# Mutating an antibody Fv against nitrogen regulatory protein P-II

The target is the bacterial nitrogen regulatory protein P-II: MNEIKLHPLKKLEIILQGEHREFATDLLDRAGVKGYTIIGNLSGKGAHGMYEGHLMFNEDDVLIMIIAAVPPSLFDSLLEGFLPFFEAHSGVILVSDIQVGRLVKFMG

The starting Fv, numbered sequentially along each chain, with H: marking heavy-chain residues, L: light-chain residues and no prefix the target's: VH: QVQLVQSGAEVKKPGASVKVSCKASGYTFTESYMHWVRQAPGQGLEWMGWIYPKDAITNYTQMFQGRVTMTRDTSISTAYMEVSRLRSDDTAVYYCARDPRSRRTGEYTFVWGKGTTVTVSS VL: QSALTQPPSASGSPGQSVTISCTGTSSNIGGYGAVSWYQQHPGKAPKLMIYEVSERASGVPDRFSGSKSGNTASLTVSGLQAEDEADYYCSSWTPNGKFVFGGGTKLTVL

In silico complex, binder last:
């Protein structure tokens, strides 16, 4: 019998310029974040104007979003780790409390 | 081959500043962290901070916040570390050390410079 | 401030094995596991011996091995030789993007 078990986590949505992707993912990796998803080619509006995604350009020139579901115990440290980045560059971390479902199999 | 060449020894008076350079070769300078680590005579290693040279993001240990500035010049692959308002207990050997990103293995080369002796005396 | 605790000294006779511990917390050693070990001879710069808990750096003999359990990492030097007499440091990244060293262990070969 299979079921989905819900786990309470913090969702981070980290929006930054694509040229900083490797720095951001390395910071997550070194913090022990087990996985994340990256959405590219974003368009939007920031304090300093509009951004547009272009399929013909490398991701360095456009906004990306990095999505990670992290244990609450890691959350404050992750925010502290990103502070120097956001002091130097524009971007935002959106935070929400979520429940994450994983398939749980019963061994008969 | 990764190589880090540091500037020469310095003698300073209390209250002065010192700026140590670290010229890198043998790797893509902008794609690795550069740590600065000091070691007072007879003491252990003390991490001061790192710079990520691509965009000059820095992270300093709390004790050095406000006294340390780490910078770089990517055109000559050189990192710099400056300590202001020097005290006699800042006398130490100052090392730069290159830390590659953890995403690549097989040729992980955490490499240390030979150190720069800074002596602070009145 | 270092959060990693090492014994200040360790000793062994030639041919014996010595283990040096490095104890941290669940947020550094107990977490990601990117523990490294460095050897430093007097008057010299440190040298990387072990990275990612158990991986030997290039040119390091396989008598040097690393492991961890819970919040404690260990460096084991087997087949002890006179040249192994040095100071040994551990290091770890922390989740807040900082880096820490252990206090160091002076290894004496008797």
């Amino acid at each position: 019998m299979n079921e989905i078990k819900l786990h309470p986590l913090k969702k981070l949505e980290i929006i930054l310029q694509g040229e900083h992707r490797e720095f951001a993912t390395d910071l997550l990796d070194r913090a022990g974040v087990k996985g994340y998803t990256i959405i590219g080619n974003l368009s939007g509006k920031g304090a300093h104007g509009m951004y547009e995604g272009h399929l013909m350009f490398n991701e360095d020139d456009v906004l990306i979003m990095i999505i990670a579901a992290v244990p609450p115990s890691l959350f404050d440290s992750l925010l502290e780790g990103f502070l120097p980045f956001f002091e130097a560059h524009s971007g935002v971390i959106l935070v929400s409390d979520i429940q994450v479902g994983r398939l749980v199999k019963f061994m008969g | 081959q990764v190589q880090l060449v540091q500037s020469g020894a310095e003698v300073k008076k209390p209250g002065a500043s010192v700026k140590v350079s670290c010229k890198a070769s043998g790797y893509t300078f902008t794609e690795s962290y550069m740590h600065w680590v000091r070691q007072a005579p007879g003491q252990g290693l003390e991490w001061m901070g790192w710079i990520y040279p691509k965009d000059a993001i820095t992270n300093y240990t709390q004790m050095f916040q406000g006294r340390v500035t780490m910078t770089r010049d990517t055109s000559i692959s050189t990192a710099y570390m400056e300590v202001s308002r020097l005290r006699s207990d800042d006398t130490a050997v100052y090392y730069c050390a290159r830390d590659p990103r953890s995403r690549r293995t097989g040729e992980y080369t955490f490499v240390w410079g030979k150190g720069t002796t800074v002596t602070v005396s009145s | 401030q270092s959060a990693l605790t090492q014994p200040p000294s360790a000793s062994g006779s030639p041919g014996q094995s010595v283990t040096i511990s490095c104890t941290g917390t669940s947020s550094n050693i107990g977490g990601y596991g990117a523990v490294s070990w460095y050897q430093q001879h007097p008057g010299k710069a440190p040298k990387l011996m072990i990275y990612e808990v158990s991986e030997r750096a290039s040119g390091v003999p396989d008598r040097f091995s690393g492991s961890k359990s819970g919040n404690t990492a260990s460096l084991t030097v087997s087949g002890l030789q006179a040249e192994d007499e040095a100071d040994y440091y551990c290091s770890s990244w922390t989740p807040n993007g900082k880096f820490v060293f252990g206090g160091g262990t002076k290894l004496t070969v008797l």

Nothing here is measured; every structure and every effect on binding is a prediction.

Step 1. Think of H:Ile57Tyr/H:Asp99Ser/L:Pro95Ala as a large downgrade to predicted binding. In the parent sequence, H:Ile57 of CDR-H2 rests against Phe23, Pro84, Phe85 and His89, H:Asp99 of CDR-H3 forms a salt bridge with Arg30, and L:Pro95 of CDR-L3 meets Ala31 and Leu74. The variant cannot be placed reliably on the target, so crowding by tyrosine and the missing charge are only possible causes.

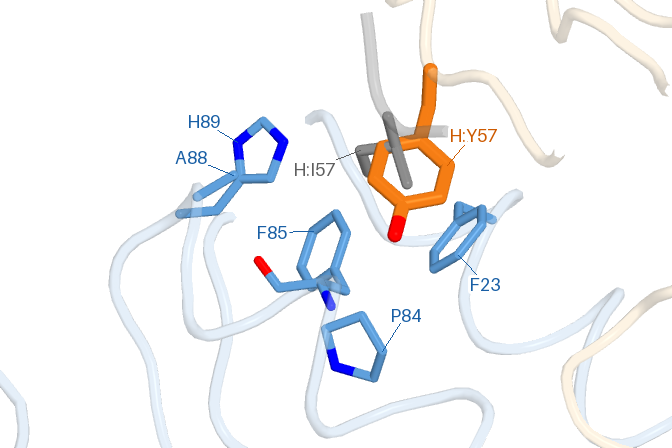
H:Ile57Tyr beside Phe23, Pro84, Phe85 and His89, with the old side chain gray, the new one orange and target residues blue. Here and below, any dashes link polar atoms that lie close in one sampled model; some don't hold up in repeat predictions, and the text doesn't count them.

Step 2. Expected effect on affinity of H:Tyr33Gly/H:Pro100Phe/L:Gly97Leu: strongly detrimental. H:Tyr33, in CDR-H1, normally hydrogen-bonds to Asp26 and lies against Asp26 and Arg30, while the H:Pro100 backbone bonds to Arg30. L:Gly97 just grazes Leu27 and Gly81. No dependable complex emerges. We remove a ring and add bulk elsewhere, and either could be the trouble.

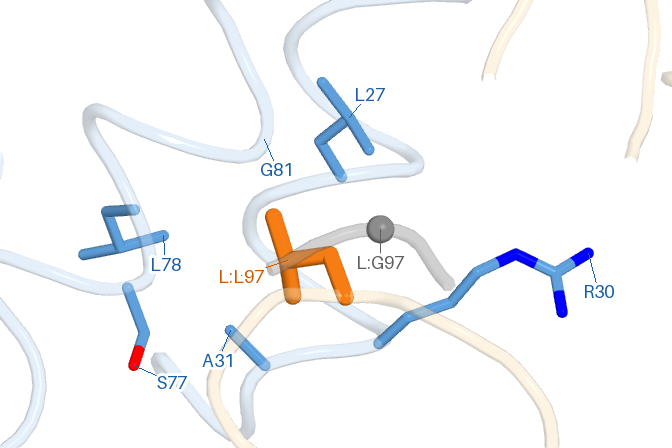
L:Gly97Leu with Leu27, Arg30, Ala31 and Gly81.

Step 3. We evaluate H:Lys54Asn/L:Trp93Glu, and the predicted call is unfavorable. H:Asn54 loses the lysine's hydrogen bond to the Glu19 backbone. L:Glu93 still touches Arg30, as tryptophan did, and adds a salt bridge, but the H:Arg103 bridge to Asp29 disappears. A new charge pair may be poor payment for a broad aromatic face and the lysine's reach.

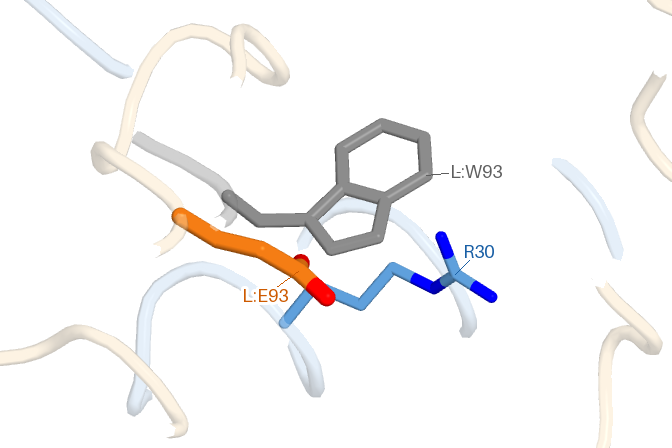
L:Trp93Glu next to Arg30.

Step 4. The short version for H:Tyr52Asn/H:Ile57Val: much worse predicted binding. Both original CDR-H2 side chains lean on Phe23, a hydrophobic residue on a target helix. Shrinking them together plausibly leaves that ring poorly covered, although the variant's placement is too uncertain to show it.

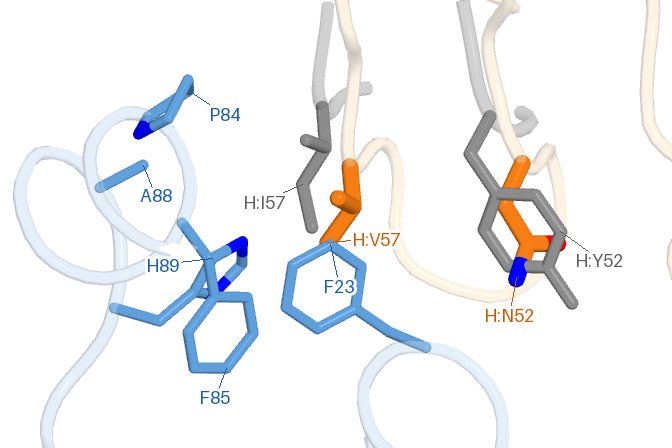
H:Tyr52Asn/H:Ile57Val around Phe23, Pro84 and Phe85.

Step 5. Think of H:Ile57Thr/H:Ser102Asp as a predicted downgrade. Threonine keeps Phe85 and hydrogen-bonds to His89, but lets go of Phe23 and Pro84. In CDR-H3, H:Ser102 brushed Asp26, Asp29 and Arg30, whereas aspartate makes no lasting contact. H:Arg101 gains a salt bridge to Asp26, while H:Arg103 loses Asp29 and sits near the like-charged Arg30.

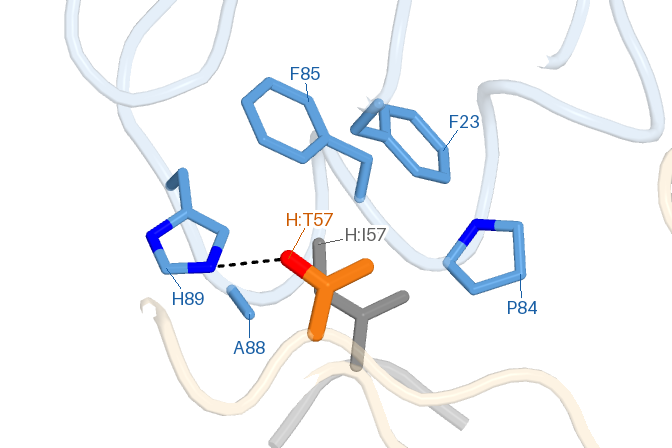
H:Ile57Thr with Phe23, Pro84, Phe85 and His89.

Step 6. Effect on affinity of H:Ser32Ala/H:Ile57Val: essentially none expected. Position H:32 has no stable target contact either way. Valine gives up His89 but holds Phe23, Pro84 and Phe85. Meanwhile H:Lys54 gains a salt bridge to Glu22, the H:Asp55 backbone bonds to His89, and H:Ser102 bonds to Asp26. Valine looks tolerable, which turns suspicion in step 4 toward H:Tyr52Asn.

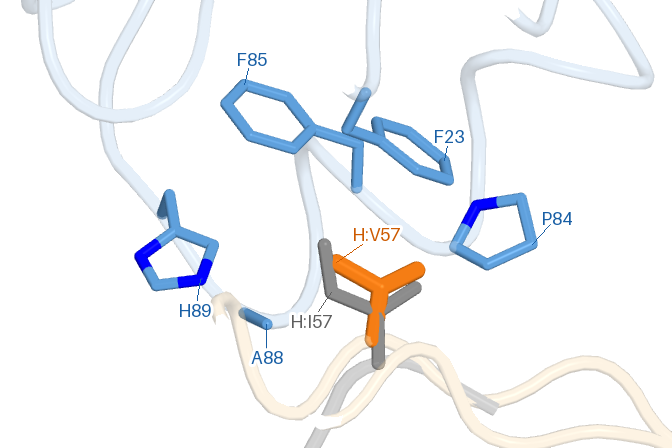
H:Ile57Val with Phe23, Pro84, Phe85 and His89.

Step 7. For H:Asp55Ala/L:Lys98Ser, the computed call on binding is neutral. H:Asp55 touches and hydrogen-bonds to the loop histidines His20 and His89; alanine retains only His89, bonding through its backbone. L:Lys98 loses a faint contact with Glu80. The H:Arg103 bridge to Asp29 and the close fit of L:Asn96 against Glu80 also go, so these interactions seem dispensable here.

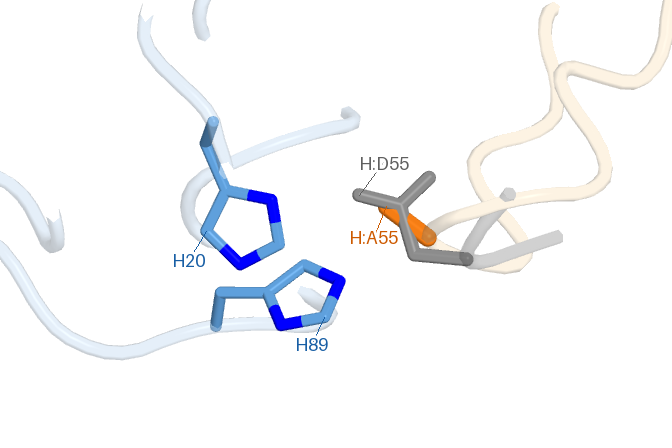
H:Asp55Ala between His20 and His89.

Step 8. The short version for H:Ile57Val/H:Ser102Asp: likely no change in computed binding. Valine again covers Phe23, Pro84 and Phe85, and H:Asp102 again makes no firm contact. Now compare step 5, which differs only in having threonine at H:57. The two side chains are nearly the same shape, so this patch apparently prefers a methyl group to a hydroxyl.

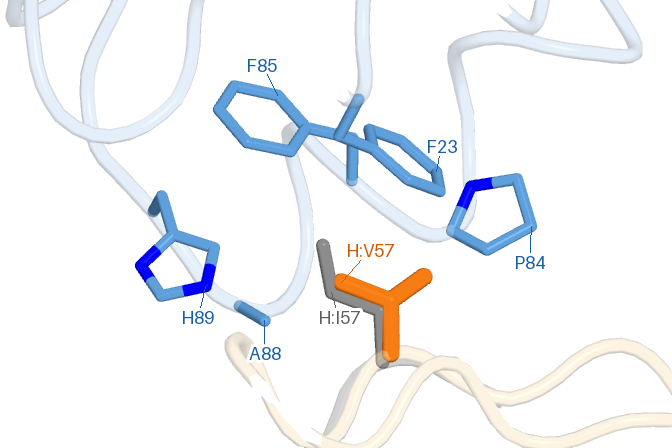
H:Ile57Val against Phe23, Pro84 and Phe85.

Step 9. Think of H:Tyr52Pro/H:Ile57Leu/L:Tyr32His as a downgrade to modelled binding. Proline abandons Phe23, leucine holds only Phe23 and Phe85, and in CDR-L1 the tyrosine's contact with Gly32 fades to a histidine skimming Arg30 and Gly32. H:Trp50 also leaves Phe23, and the hydrogen bonds from H:Lys54 to Glu19 and H:Pro100 to Arg30 vanish. Proline may be reshaping CDR-H2, but we cannot separate the mutations.

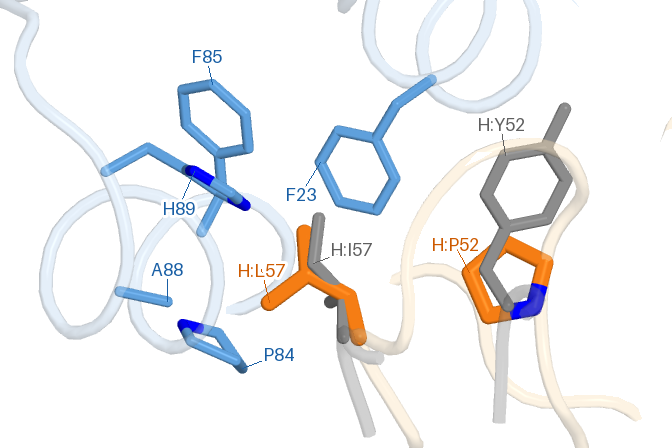
H:Tyr52Pro/H:Ile57Leu near Phe23, Pro84 and Phe85.

Step 10. Predicted effect on affinity of H:Tyr33Gly/L:Asn96Gln: detrimental. Glutamine stays against Ser77 and Glu80, simply moving its hydrogen bond from Glu80 to Ser77. Glycine, however, forfeits everything the tyrosine did at Asp26 and Arg30. H:Trp50 loses Phe23 and H:Pro100 loses Arg30, while nearby salt bridges reshuffle. The missing ring is the likelier cause.

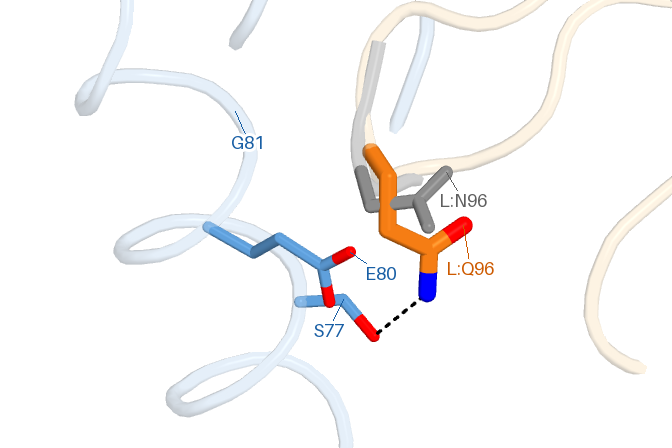
L:Asn96Gln with Ser77, Glu80 and Gly81.

Step 11. We evaluate H:Tyr52His/H:Ile57Leu/H:Thr58Ala, and the modelled call is unfavorable. This time leucine reaches Phe23, Pro84 and Phe85, and H:58 skims Pro84 as before. Histidine does not hold Phe23, suggesting that a smaller, more polar ring cannot stand in for tyrosine. CDR-H3 also loses its backbone bond to Arg30 and its bridge to Asp29.

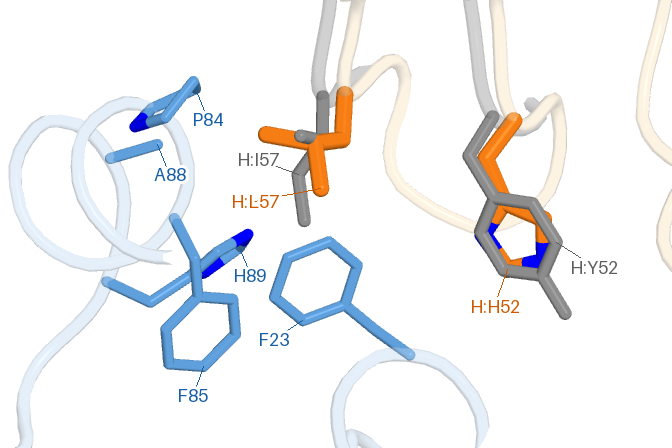
H:Tyr52His/H:Ile57Leu beside Phe23, Pro84 and Phe85.

Step 12. The short version for H:Tyr33Arg/H:Pro100Arg/H:Ser102Lys: binding is predicted to be far weaker. Positive charge might seem attractive near Asp26 and Asp29, but all the original residues also lie by Arg30, and CDR-H3 is already rich in arginine. Repulsion, or losing the tyrosine and the rigid proline, could be responsible; there is no trustworthy bound arrangement to check.

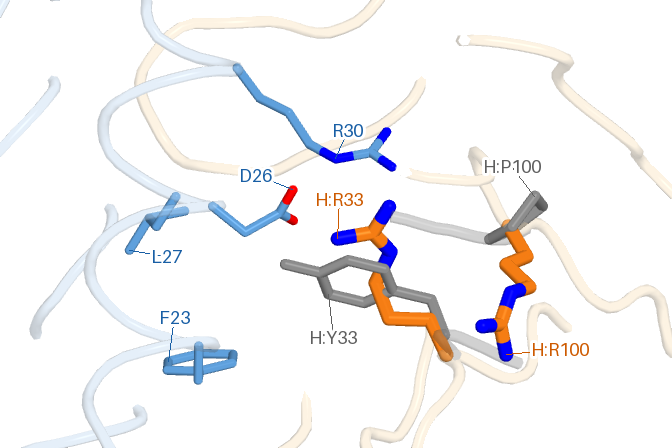
H:Tyr33Arg/H:Pro100Arg laid onto the parent's pose, with Phe23, Asp26, Leu27 and Arg30.

Step 13. Think of H:Arg101His/L:Pro95Asp as neutral for predicted binding. Histidine trades the arginine's salt bridge with Glu22 for a hydrogen bond to Asp26, and H:Lys54 picks up Glu22. L:Asp95 keeps Ala31 and exchanges Leu74 for a hydrogen bond to Ser77. Notice that H:Asp99 and H:Pro100 both lose their bonds to Arg30, so gains may be offsetting losses. We still have our starting sequence as parent.

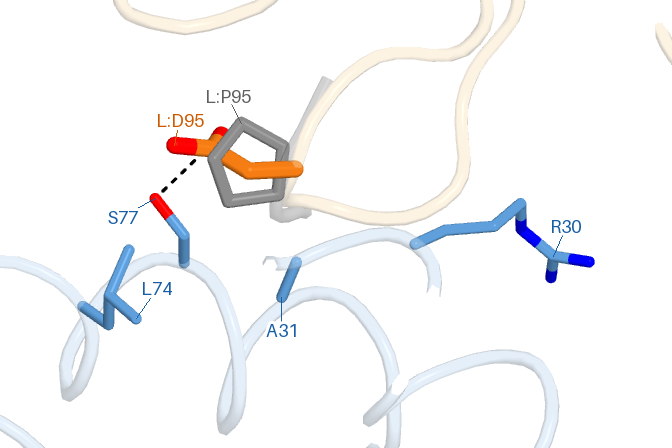
L:Pro95Asp with Arg30, Ala31, Leu74 and Ser77.

Step 14. Expected effect on affinity of H:Ser32Ala/H:Met34Ile/H:Ile57Val: beneficial, and this becomes the parent sequence. Valine covers Phe23, Pro84 and Phe85, and the added bonds to Glu22, His89 and Asp26 match step 6. The only sequence difference from that neutral step is H:Met34Ile, which has no stable target contact. Contacts therefore don't explain the gain; the branched side chain may support CDR-H1 from within.

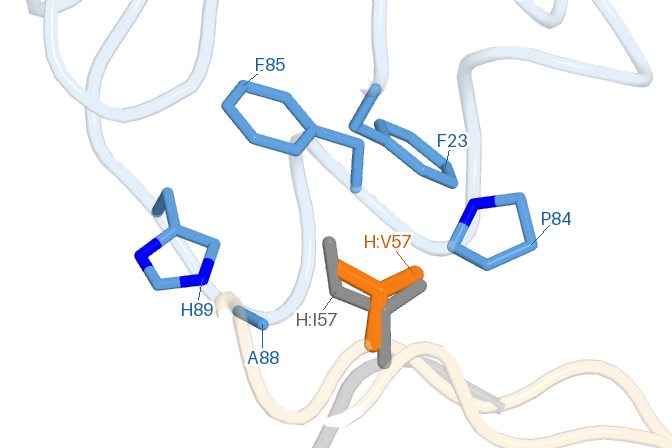
H:Ile57Val facing Phe23, Pro84 and Phe85.

Step 15. For H:Asp55Ala/H:Val57Leu, the computed call against this new parent is unfavorable. Alanine loses His20 but keeps the backbone bond to His89. Leucine retains Phe23 and Phe85 and drops Pro84. Since H:Asp55Ala was tolerated in step 7, leucine's different branching is the more natural suspect, though the backgrounds differ.

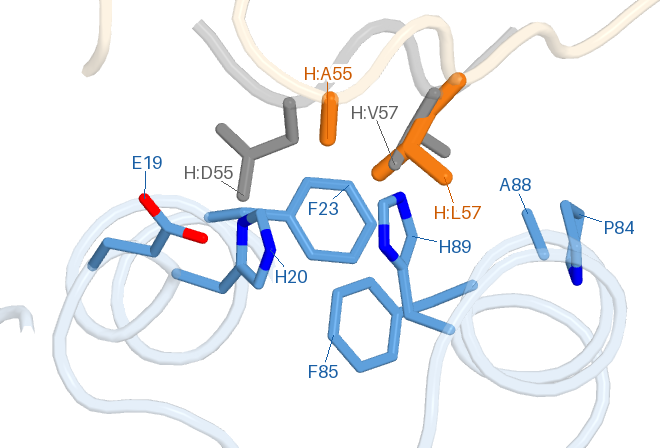
H:Asp55Ala/H:Val57Leu with His20, Phe23, Pro84, Phe85 and His89.

Step 16. The short version for H:Tyr52Lys/H:Asp99Gln: much poorer expected binding. A charged, flexible chain replaces the ring beside Phe23, and a neutral amide replaces the salt-bridge partner of Arg30. The variant finds no convincing position on the target. Both positions have featured in earlier setbacks, so either could account for this.

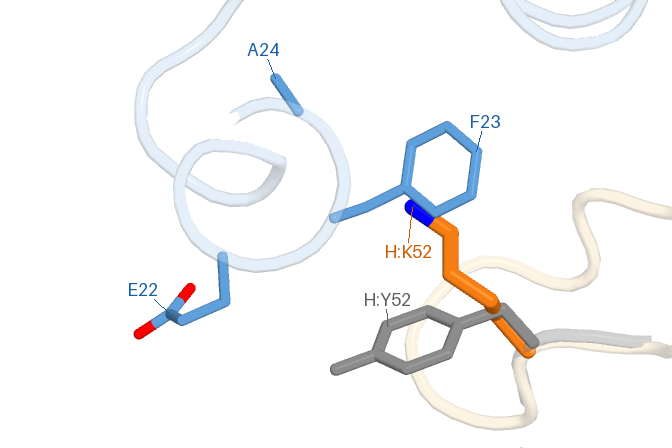
H:Tyr52Lys laid onto the parent's pose, with Glu22, Phe23 and Ala24.

Step 17. Think of H:Ser102Asp/L:Ala34Ser as a predicted upgrade, which we carry forward. Aspartate gives up the serine's hydrogen bonds to Asp26, and neither new residue holds the target. Elsewhere, H:Tyr33 settles against Arg30 and L:Tyr32 reaches Leu74, although H:Arg103 approaches Arg30. H:Ser102Asp brought no evident gain in steps 5 and 8, so the benefit may be indirect and depend on the surrounding sequence.

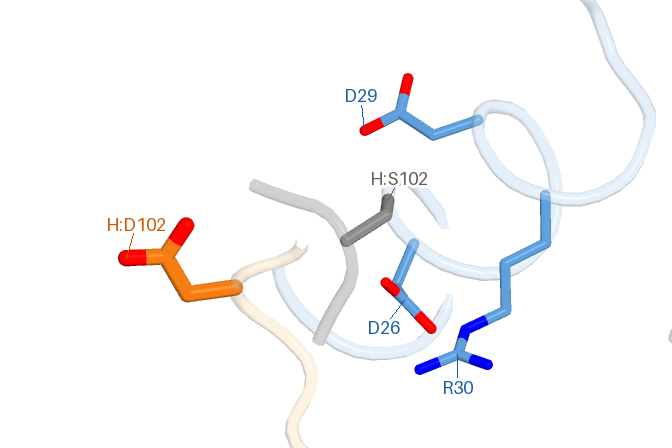
H:Ser102Asp near Asp26, Asp29 and Arg30.

Step 18. Predicted effect on affinity of H:Ala56Asn/L:Gly97Ala: beneficial, and we keep both mutations. H:Asn56 lightly touches Ala88, where alanine had no regular contact. L:Ala97 turns glycine's glancing approach into a real contact with Gly81. A methyl group plausibly fills a small gap against that helix, where the leucine of step 2 may have been too large, but neither mutation is tested alone.

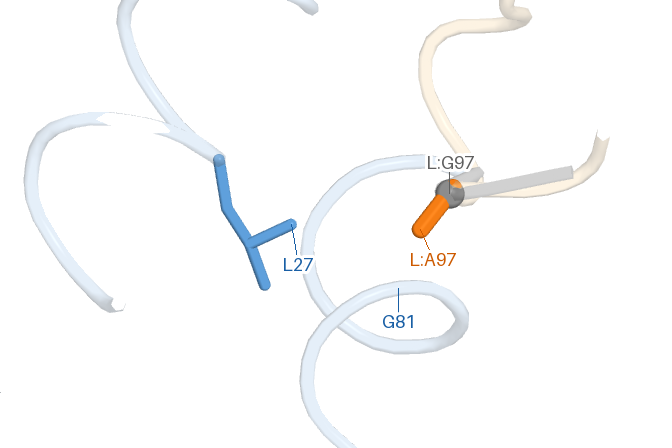
L:Gly97Ala with Leu27 and Gly81.

The best design is the one from step 18: VH: QVQLVQSGAEVKKPGASVKVSCKASGYTFTEAYIHWVRQAPGQGLEWMGWIYPKDNVTNYTQMFQGRVTMTRDTSISTAYMEVSRLRSDDTAVYYCARDPRDRRTGEYTFVWGKGTTVTVSS VL: QSALTQPPSASGSPGQSVTISCTGTSSNIGGYGSVSWYQQHPGKAPKLMIYEVSERASGVPDRFSGSKSGNTASLTVSGLQAEDEADYYCSSWTPNAKFVFGGGTKLTVL

It carries H:Ser32Ala/H:Met34Ile/H:Ala56Asn/H:Ile57Val/H:Ser102Asp and L:Ala34Ser/L:Gly97Ala. Its predicted binding is far better than the start's, and its interface is modelled with confidence.

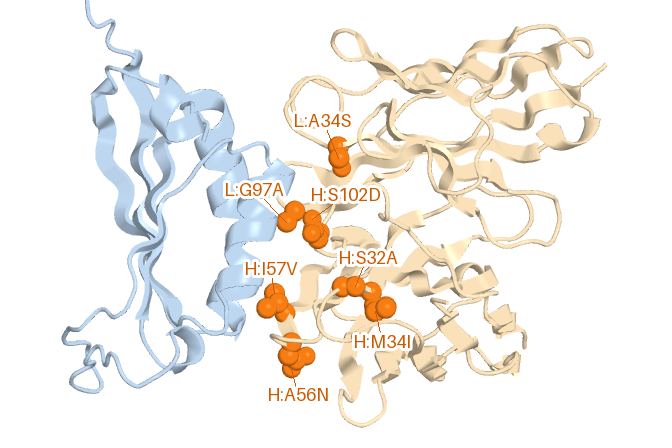
The final complex, with the target pale blue, the Fv pale orange and side chains that differ from the start as orange spheres.

So what does this target want? The predictions favor hydrophobic cover for Phe23, Pro84 and Phe85: aromatic rings at H:33, H:50 and H:52, and a compact, branched valine or isoleucine at H:57. Around Asp26 and Arg30, they favor the ring and hydroxyl of H:Tyr33, the negative charge of H:Asp99, the backbone of H:Pro100 and the aromatic face of L:Trp93.

On the light-chain side, the favored design sets L:Tyr32 and L:Pro95 against Ala31 and Leu74, polar L:Asn96 against Ser77 and Glu80, and a small alanine at L:97 against Gly81. Its other polar contacts look more exchangeable: H:Lys54 pairs with Glu22, H:Asp55 meets the histidines, and H:Arg104 ends up bridging to Asp29. Residues away from the target deserve attention too, especially isoleucine at H:34.

The predictions argue against threonine at H:57 and, less directly because these mutations always came with others, against leucine or tyrosine there, replacing H:Tyr33 or H:Tyr52, neutralizing H:Asp99, and crowding Arg30 with bulky or positive side chains. They favor keeping the aromatic contacts and making small adjustments around them.